A binder for this bacterial Nudix hydrolase domain-containing protein faces a mixed surface: exposed aromatic rings along a β-strand, flanked by lysines, arginines and a few acidic residues. Rings favor burial, whereas charges are costly to bury without a partner. All structures and outcomes here are computer predictions, with binding judged from a modelled interface rather than measured.

Target sequence: MFEYSAGGVAMREGSVLLIRTHDAKGRTVWGFPKGKLHAGETAQQAAVREVEEETGWRCRIETELPNSEYWFQRKGQRVKKTVRWFRMTPVELAGETDGEVDEVAWVPIGEALGRLTYDTDRDHLKQASGAGAADAG

Starting minibinder: SFYVLFDDDDDYTREEMIDEAREILDEEYGPGASEQWKLVKFKRQPNYDGDPDLVDVYELKFVPKNQ

Predicted starting complex, target first:
């Protein structure tokens, strides 16, 4: 089974747009807005839509970033998940957030590295910032 | 890197999760391929996948072995 999503790393003047959510146990998760593609939607369209829905910000895409791929074992099934990521620039605050997002914040990039919950999201931020971080590889 | 996530609510043991992940590696890259990868992360963490019924997952991360 395959699932396709798209998300955005929106940036302005040394800051990045993050969302905060909570899980069912009330634990905080900081990350980037993303969501599943609708039927007939391109990944670019989904990324712009999801960022606006989750943060209220209308953005334009600057470039595509490396995608995320991972396998998820759920309810006895193997699901391969692919998330296409896009670096974006805000155009305007155009609306309200959806009810699943607890907080939306523009966070300085240096602080954002420590605030993000997952290592993969930290990687997306580094790729989006264009910073020449040494690759320990 | 190669990532496999498991639902915390499933009845897998740590060894079963590792075995399942190596089967997925073999399916993805061919029979025996998993022997060229090493497990470098096995961590329980909050699920960011957006499923409201999934709270925690085990995240397994594999990287290629050095030759």
């Amino acid at each position: 089974m395959f699932e396709y999503s798209a998300g955005g790393v929106a940036m302005r003047e040394g800051s990045v747009l993050l969302i905060r959510t909570h899980d069912a146990k009330g634990r905080t998760v900081w990350g980037f807005p993303k969501g599943k593609l609708h039927a007939g939607e391109t990944a670019q369209q989904a990324a712009v839509r999801e960022v606006e829905e989750e943060t209220g910000w209308r953005c334009r895409i600057e470039t595509e970033l490396p995608n995320s791929e991972y396998w998820f074992q759920r309810k006895g099934q193997r699901v391969k998940k692919t998330v296409r990521w896009f670096r974006m620039t805000p155009v305007e605050l155009a609306g309200e957030t959806d009810g699943e997002v607890d907080e939306v914040a523009w966070v300085p990039i240096g602080e954002a590295l420590g605030r993000l919950t997952y290592d993969t999201d930290r990687d997306h931020l580094k790729q989006a910032s264009g910073a020449g971080a040494a690759d320990a590889g | 890197s190669f990532y496999v996530l498991f639902d915390d609510d499933d009845d897998y043991t740590r060894e079963e999760m590792i075995d399942e992940a190596r089967e997925i590696l073999d399916e993805e890259y061919g029979p025996g391929a998993s022997e060229q990868w090493k497990l470098v992360k096995f961590k329980r963490q909050p699920n960011y996948d957006g499923d409201p019924d999934l709270v925690d997952v085990y995240e397994l991360k594999f990287v290629p072995k050095n030759q």

The binder's first strand pairs with target W71 and Q73, its helix faces target R78 and K80, and a long loop reaches target Y118. Each variant mutates the parent, the best binder so far.

## Positions 24 and 54

What does I24F/L54D do, given that I24 rests against target W71 and R78, and L54 against target F72?

Predicted binding is weaker, so the parent stays. F24 adds contact with target Q73, while D54 leaves F72 for target A24. Either the bulkier ring or a charge in place of leucine could be responsible.

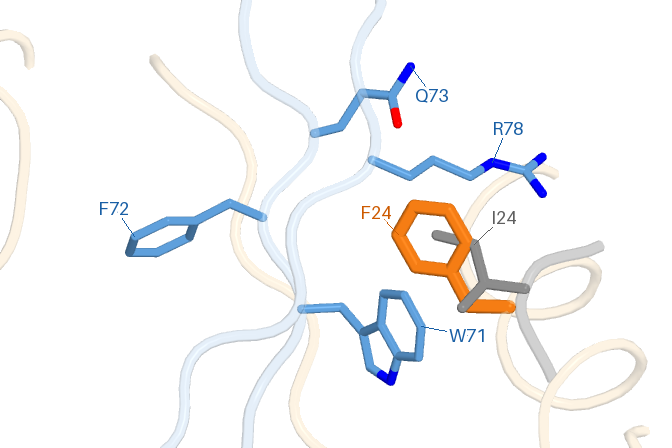
I24F beside target W71, F72, Q73 and R78, with the old side chain gray, the new one orange and target residues blue. Only one of the repeated predictions is pictured each time, with dashes for its possible hydrogen bonds; a bond that most other predictions lack is treated as absent in the text.

## Positions 3 and 23

Y3 touches target Y70 and T120, and E23 forms a salt bridge with target R78. How does Y3I/E23D fare?

It is predicted to be beneficial and becomes the parent. I3 keeps Y70 and the backbone pairing but loses T120, and D23 only grazes R78. These contacts do not explain the gain.

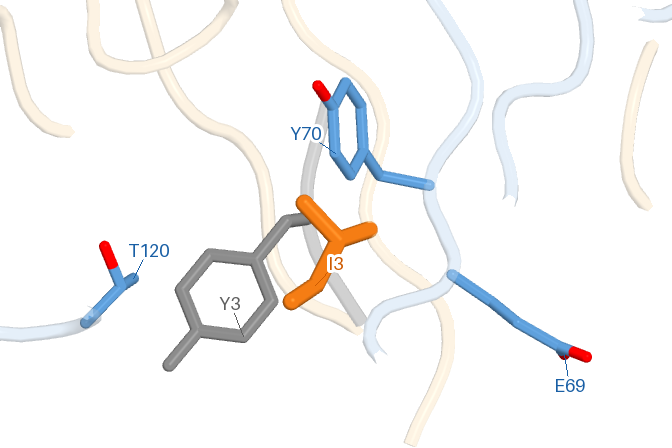
Y3I beside target E69, Y70 and T120.

## Positions 3, 23, 25 and 54

What follows from I3Y/D23E/L25I/L54V, where I3 meets target Y70, D23 grazes target R78, L25 has no steady contact, and L54 touches target F72 and R74?

Predicted binding is about the same, and the parent stands. E23 regains the R78 salt bridge, and the other positions keep their contacts. Both earlier mutations are undone without clear cost, so neither looks essential.

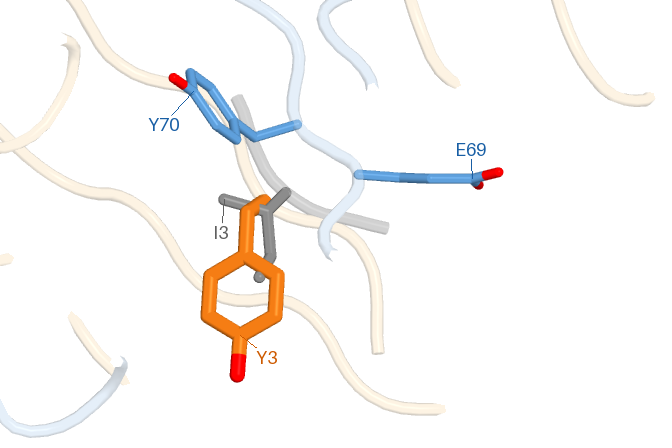
I3Y beside target E69 and Y70.

## The helix and position 48

D23 and I24 adjoin target R78, I24 also touches target W71, E28 pairs with target K80, and Y48 lies against target Y70, Y118 and T120. What about D23K/I24V/E28R/Y48A?

Predicted binding is far weaker, with no reliable placement of the binder. New positive charges may repel R78 and K80, and the smaller side chains may sacrifice packing.

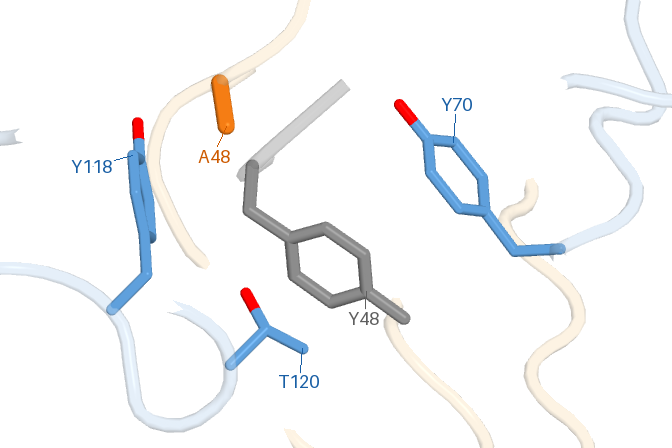
Y48A beside target Y70, Y118 and T120.

## Position 23 and the long loop

How does D23E/P52D/L54Y/V55D compare? D23 skims target R78 and P52 target A24, while L54 touches target F72 and R74, and V55 target A24 and K25.

The variant is predicted to be neutral and is not kept. Y54 retains leucine's partners, and D55 retains K25. E23's restored salt bridge may be offset by D52 approaching the like-charged target E3.

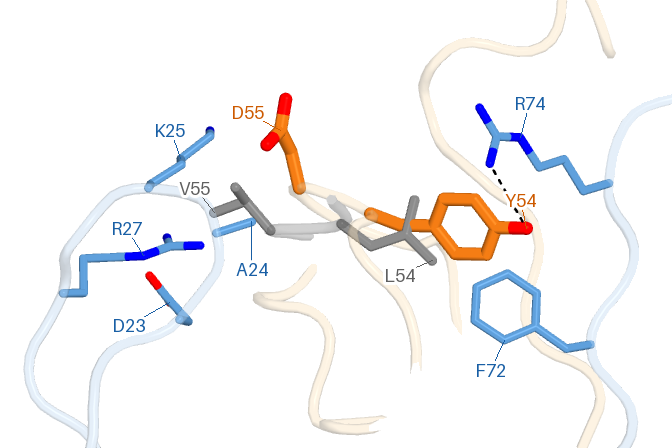
L54Y/V55D beside target D23, A24, K25, R27, F72 and R74.

## Four loop positions

D9 and P31 lack steady contacts, Y12 hydrogen-bonds to target Q73, and P46 touches target Y118. What does D9E/Y12L/P31E/P46D bring?

Predicted binding is stronger, making this the parent. D46 forms a salt bridge and a backbone hydrogen bond with target R27, while the other new residues make no steady contact. That charge pairing is a plausible cause, though it is not tested alone.

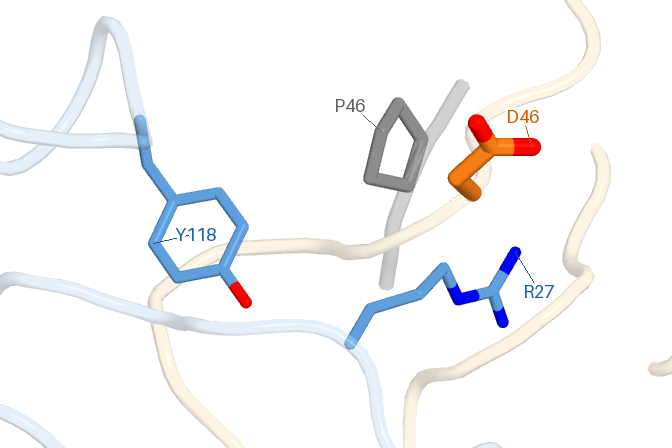
P46D beside target R27 and Y118.

## Positions 2, 6, 10 and 27

What happens with F2W/F6H/D10Y/E27L, when F2 touches target W71, F6 target Q73, D10 target R74 and K75, and E27 pairs with target R78?

This is predicted to be strongly deleterious. W2 still meets W71, but H6, Y10 and L27 disengage, and binder L5 loses its backbone bond to Q73. Removing acids from this basic region probably contributes.

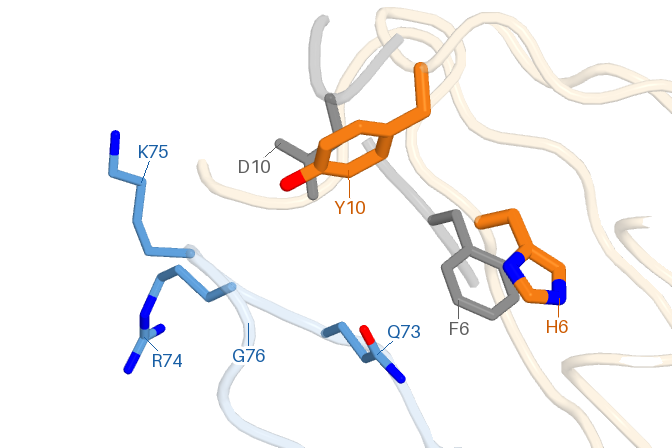
D10Y/F6H beside target Q73, R74, K75 and G76.

## Positions 2 and 6

F2 and F6 lie against target W71 and Q73, respectively. What is the effect of F2L/F6P?

Predicted binding is much weaker. P6 loses contact and the strand slips, with binder L2 and V4 now bonding to W71's backbone. Proline lacks a backbone NH and likely disturbs the strand, although F2L may share the blame.

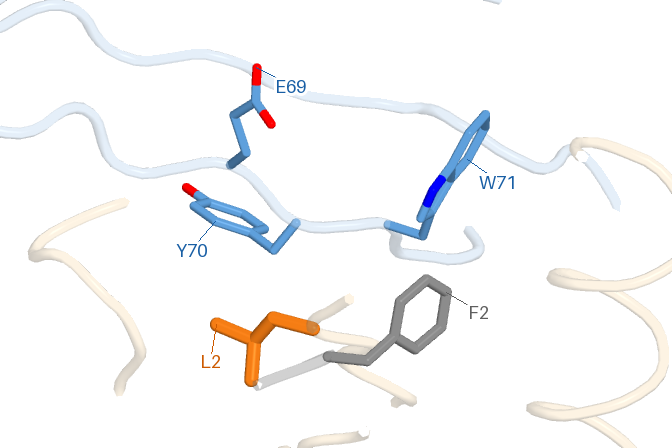
F2L beside target E69, Y70 and W71.

## Positions 5, 9, 28 and 51

How does L5F/E9Q/E28D/D51E perform? L5 covers target Y70 and F72, E9 is free, E28 brushes target W71 and K80, and D51 pairs with target K81.

The combination is predicted to be deleterious. F5 and E51 keep their predecessors' partners, and D28 gains a K80 salt bridge. Binder D49 loses its hydrogen bond to target T120, but the contacts offer no clear explanation.

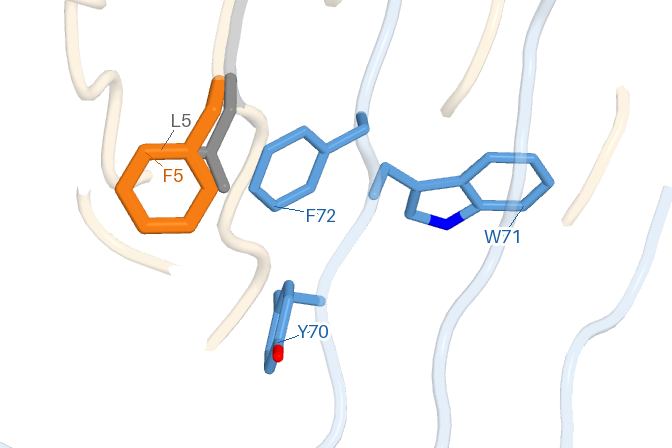
L5F beside target Y70, W71 and F72.

## Positions 3, 28, 46 and 55

I3 touches target Y70, E28 brushes target W71 and K80, D46 pairs with target R27, and V55 skims target A24. What does I3T/E28Y/D46S/V55L change?

Predicted binding is weaker. T3 keeps Y70, Y28 hydrogen-bonds to K80 and L55 meets A24, but S46 hardly reaches R27. Losing that salt bridge, and another between binder D49 and target K34, may outweigh the added contacts.

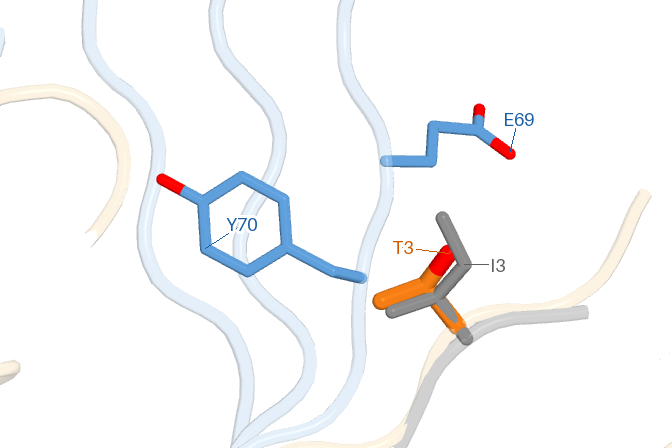
I3T beside target E69 and Y70.

## Positions 7 and 28

What comes of D7L/E28M, where D7 pairs with target R74 and Q73's backbone, and E28 brushes target W71 and K80?

Predicted binding is essentially unchanged, so the parent remains. L7 disengages and the strand pairing shortens, while M28 settles against W71. A new salt bridge from binder D53 to R74 may compensate.

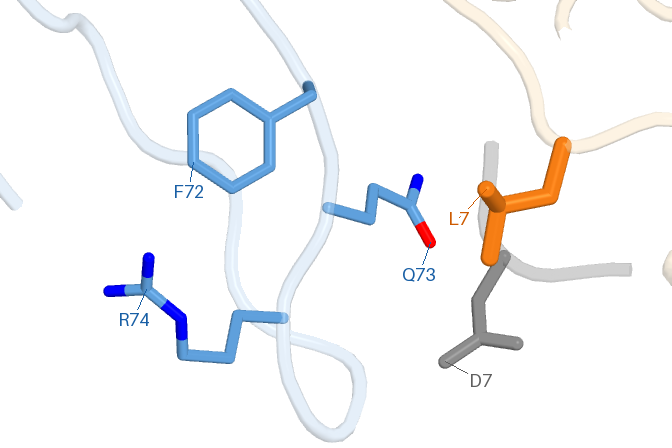
D7L beside target F72, Q73 and R74.

## Positions 11, 47, 54 and 58

D11 and Y58 have no steady partners, N47 contacts target D23 and Y118, and L54 touches target Y70 and F72. How does D11G/N47Q/L54A/Y58I fare?

Predicted binding is stronger, and all four mutations carry forward. Q47 hydrogen-bonds to target A24's backbone, A54 only grazes F72, and binder D51 gains a hydrogen bond to Y70. The loop may sit better, though no single mutation can be credited.

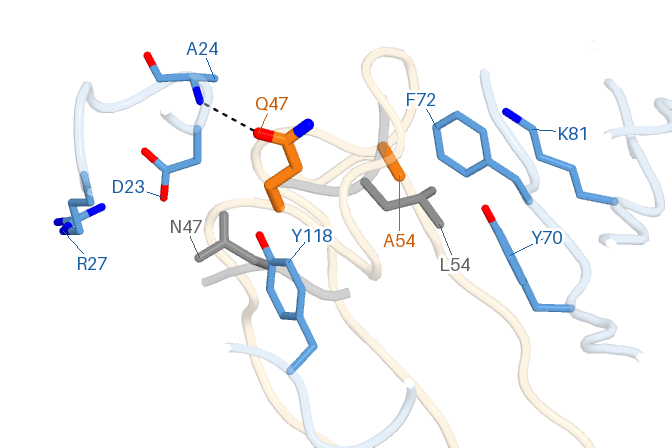
N47Q/L54A beside target D23, A24, R27, Y70, F72, K81 and Y118.

## Positions 6, 7, 10 and 55

What about F6H/D7N/D10N/V55Y? F6 and D7 contact target Q73, D7 and D10 target R74, D10 also target K75, and V55 target A24.

It is predicted to be highly deleterious. H6 keeps Q73 and Y55 adds target D23, but N7 shifts to target F72 and N10 disengages. Binder E20 and E28 also lose salt bridges, suggesting a wider loosening as negative charge is removed.

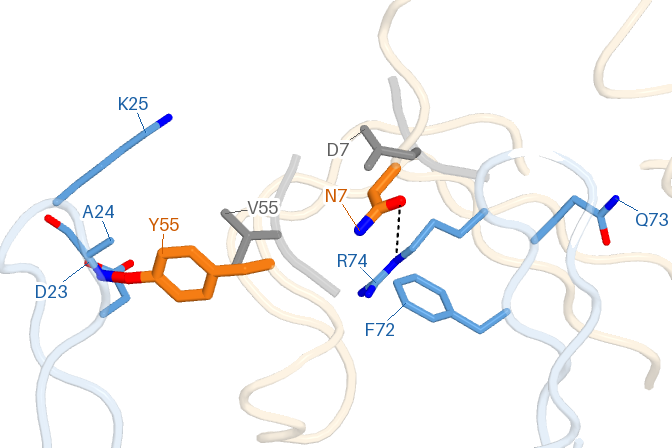
D7N/V55Y beside target D23, A24, K25, F72, Q73 and R74.

## Positions 1, 7, 50 and 53

S1 is free, D7 bonds to target Q73's backbone, G50 skims target Y118, and D53 contacts target F72, R74 and K81. What does S1H/D7E/G50M/D53L do?

Predicted binding is far weaker. E7 loses the backbone bond, M50 meets target Y70 and F72, and L53 moves to target A24. Replacing a flexible glycine and K81's salt-bridge partner probably rearranges the loop unfavorably.

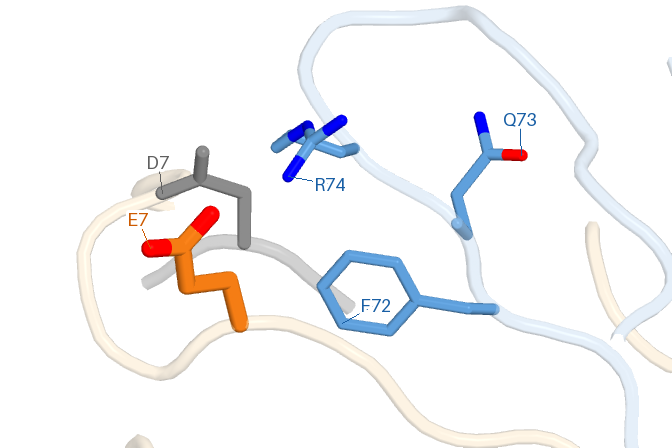
D7E beside target F72, Q73 and R74.

## Positions 10, 23, 44 and 47

How does D10E/D23N/R44K/Q47L compare, given that D10 and Q47 bond to the backbones of target K75 and A24, D23 grazes target R78, and R44 neighbors target K25?

The variant is predicted to be strongly deleterious. E10 and K44 keep their contacts, N23 has none, and L47 turns to target Y118. Leucine's side chain cannot hydrogen-bond to A24, which may matter, but the size of the drop is unexplained.

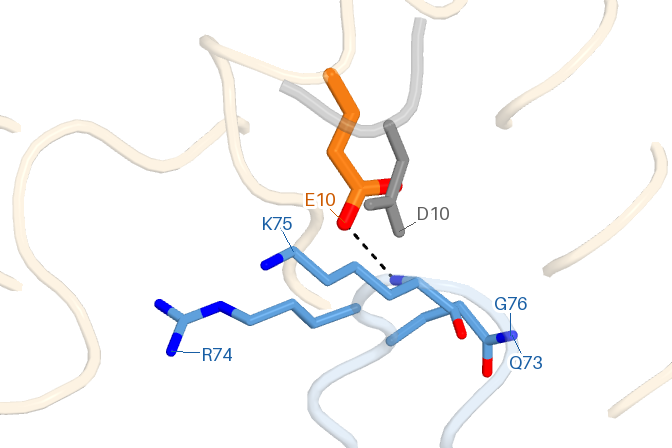
D10E beside target Q73, R74, K75 and G76.

## Positions 2, 6, 27 and 51

F2 touches target W71, F6 target Q73, E27 pairs with target R78, and D51 bonds to target Y70 and K81. What follows from F2L/F6H/E27D/D51Y?

Predicted binding is much weaker. D27 keeps R78, but L2 disengages, H6 scarcely reaches Q73, and Y51 trades polar bonds for packing against target K34, Y70 and V83. Lost aromatic contact and charge pairing probably both contribute.

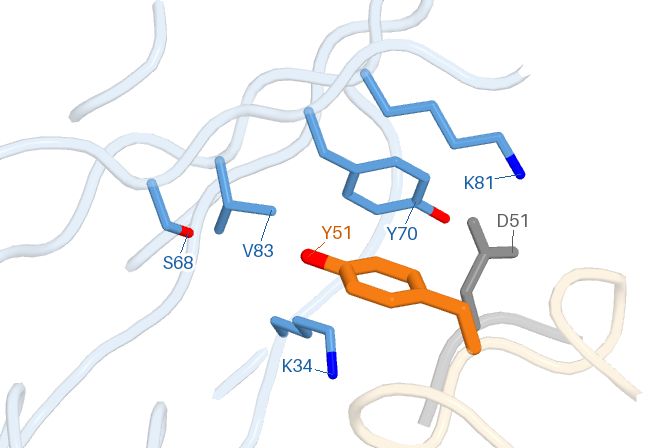
D51Y beside target K34, S68, Y70, K81 and V83.

## Positions 3 and 29

What is the effect of I3Y/Y29P, where I3 touches target Y70 and the helical Y29 has no steady target contact?

Predicted binding is far weaker, although Y3 keeps isoleucine's contacts. I3Y appeared earlier in a neutral variant, so suspicion falls on proline, which may distort the helix without touching the target.

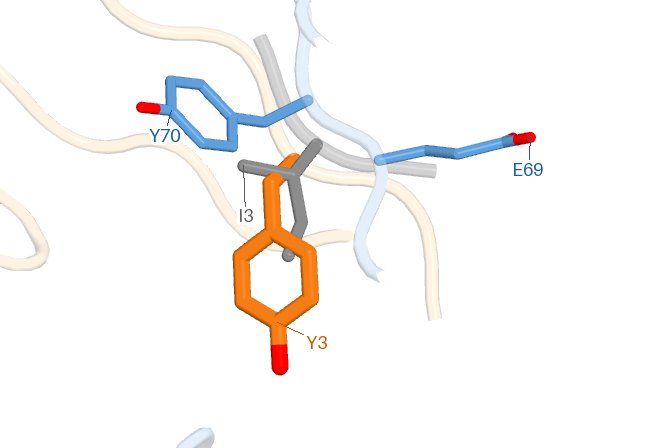
I3Y beside target E69 and Y70.

## Positions 2, 6, 27 and 56

F2 and F6 touch target W71 and Q73, while E27 and D56 pair with target R78 and K25. How does F2L/F6I/E27D/D56N fare?

It is predicted to be deleterious. D27 keeps its salt bridge, but L2 disengages, and I6 and N56 only brush their partners. Binder D7 and D10 lose bonds to the target's backbone, suggesting a less secure strand.

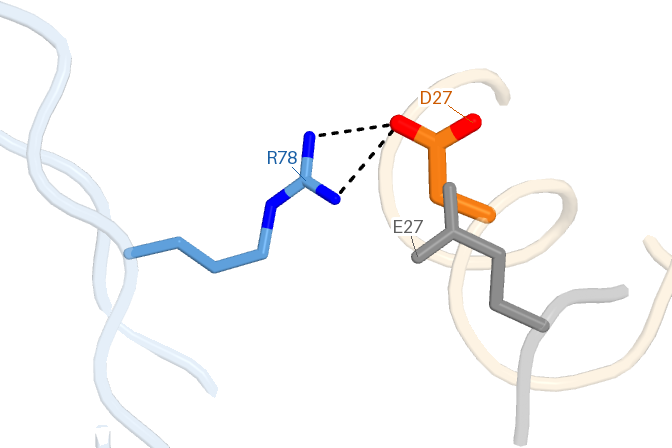
E27D beside target R78.

## The overall best design

The best design carries Y3I/E23D, D9E/Y12L/P31E/P46D and D11G/N47Q/L54A/Y58I. Its predicted binding is far stronger than the starting binder's, and its interface is modelled with confidence.

Final sequence: SFIVLFDDEDGLTREEMIDEARDILDEEYGEGASEQWKLVKFKRQDQYDGDPDAVDVIELKFVPKNQ

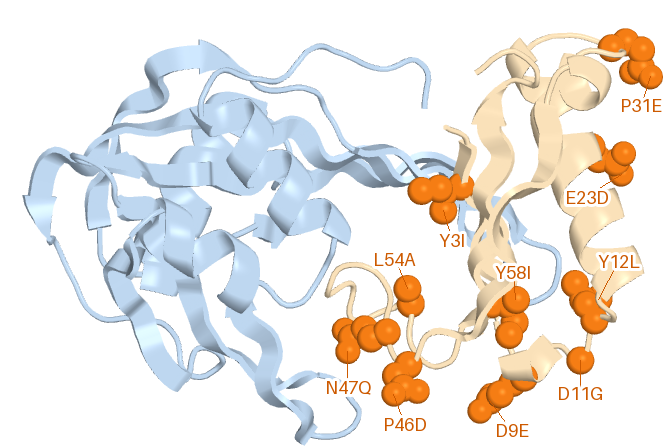
The final complex, with the target pale blue, the binder pale orange and side chains that differ from the start as orange spheres.

## What the target wants

The predictions favor an intact strand at binder positions 2 to 7, paired with target W71 and Q73. Phenylalanines at 2 and 6 and aliphatic residues at 3 to 5 and 24 cover the target's Y70, W71, F72 and Q73, with binder Y48 also against Y70.

Around that core, they favor acids facing the target's basic residues: binder D10 near R74 and K75, E20 and E27 at R78, E28 at K80, D46 at R27, D49 at K34, D51 and D53 at K81, and D56 at K25. Glutamine at binder position 47 supplies a hydrogen bond to target A24, while position 54 tolerates several uncharged side chains.

They disfavor proline in the strand or helix, positive charges facing target R78 and K80, and hydrophobic replacements for the long loop's acids. Because every variant combines mutations, these preferences for individual positions remain inferences.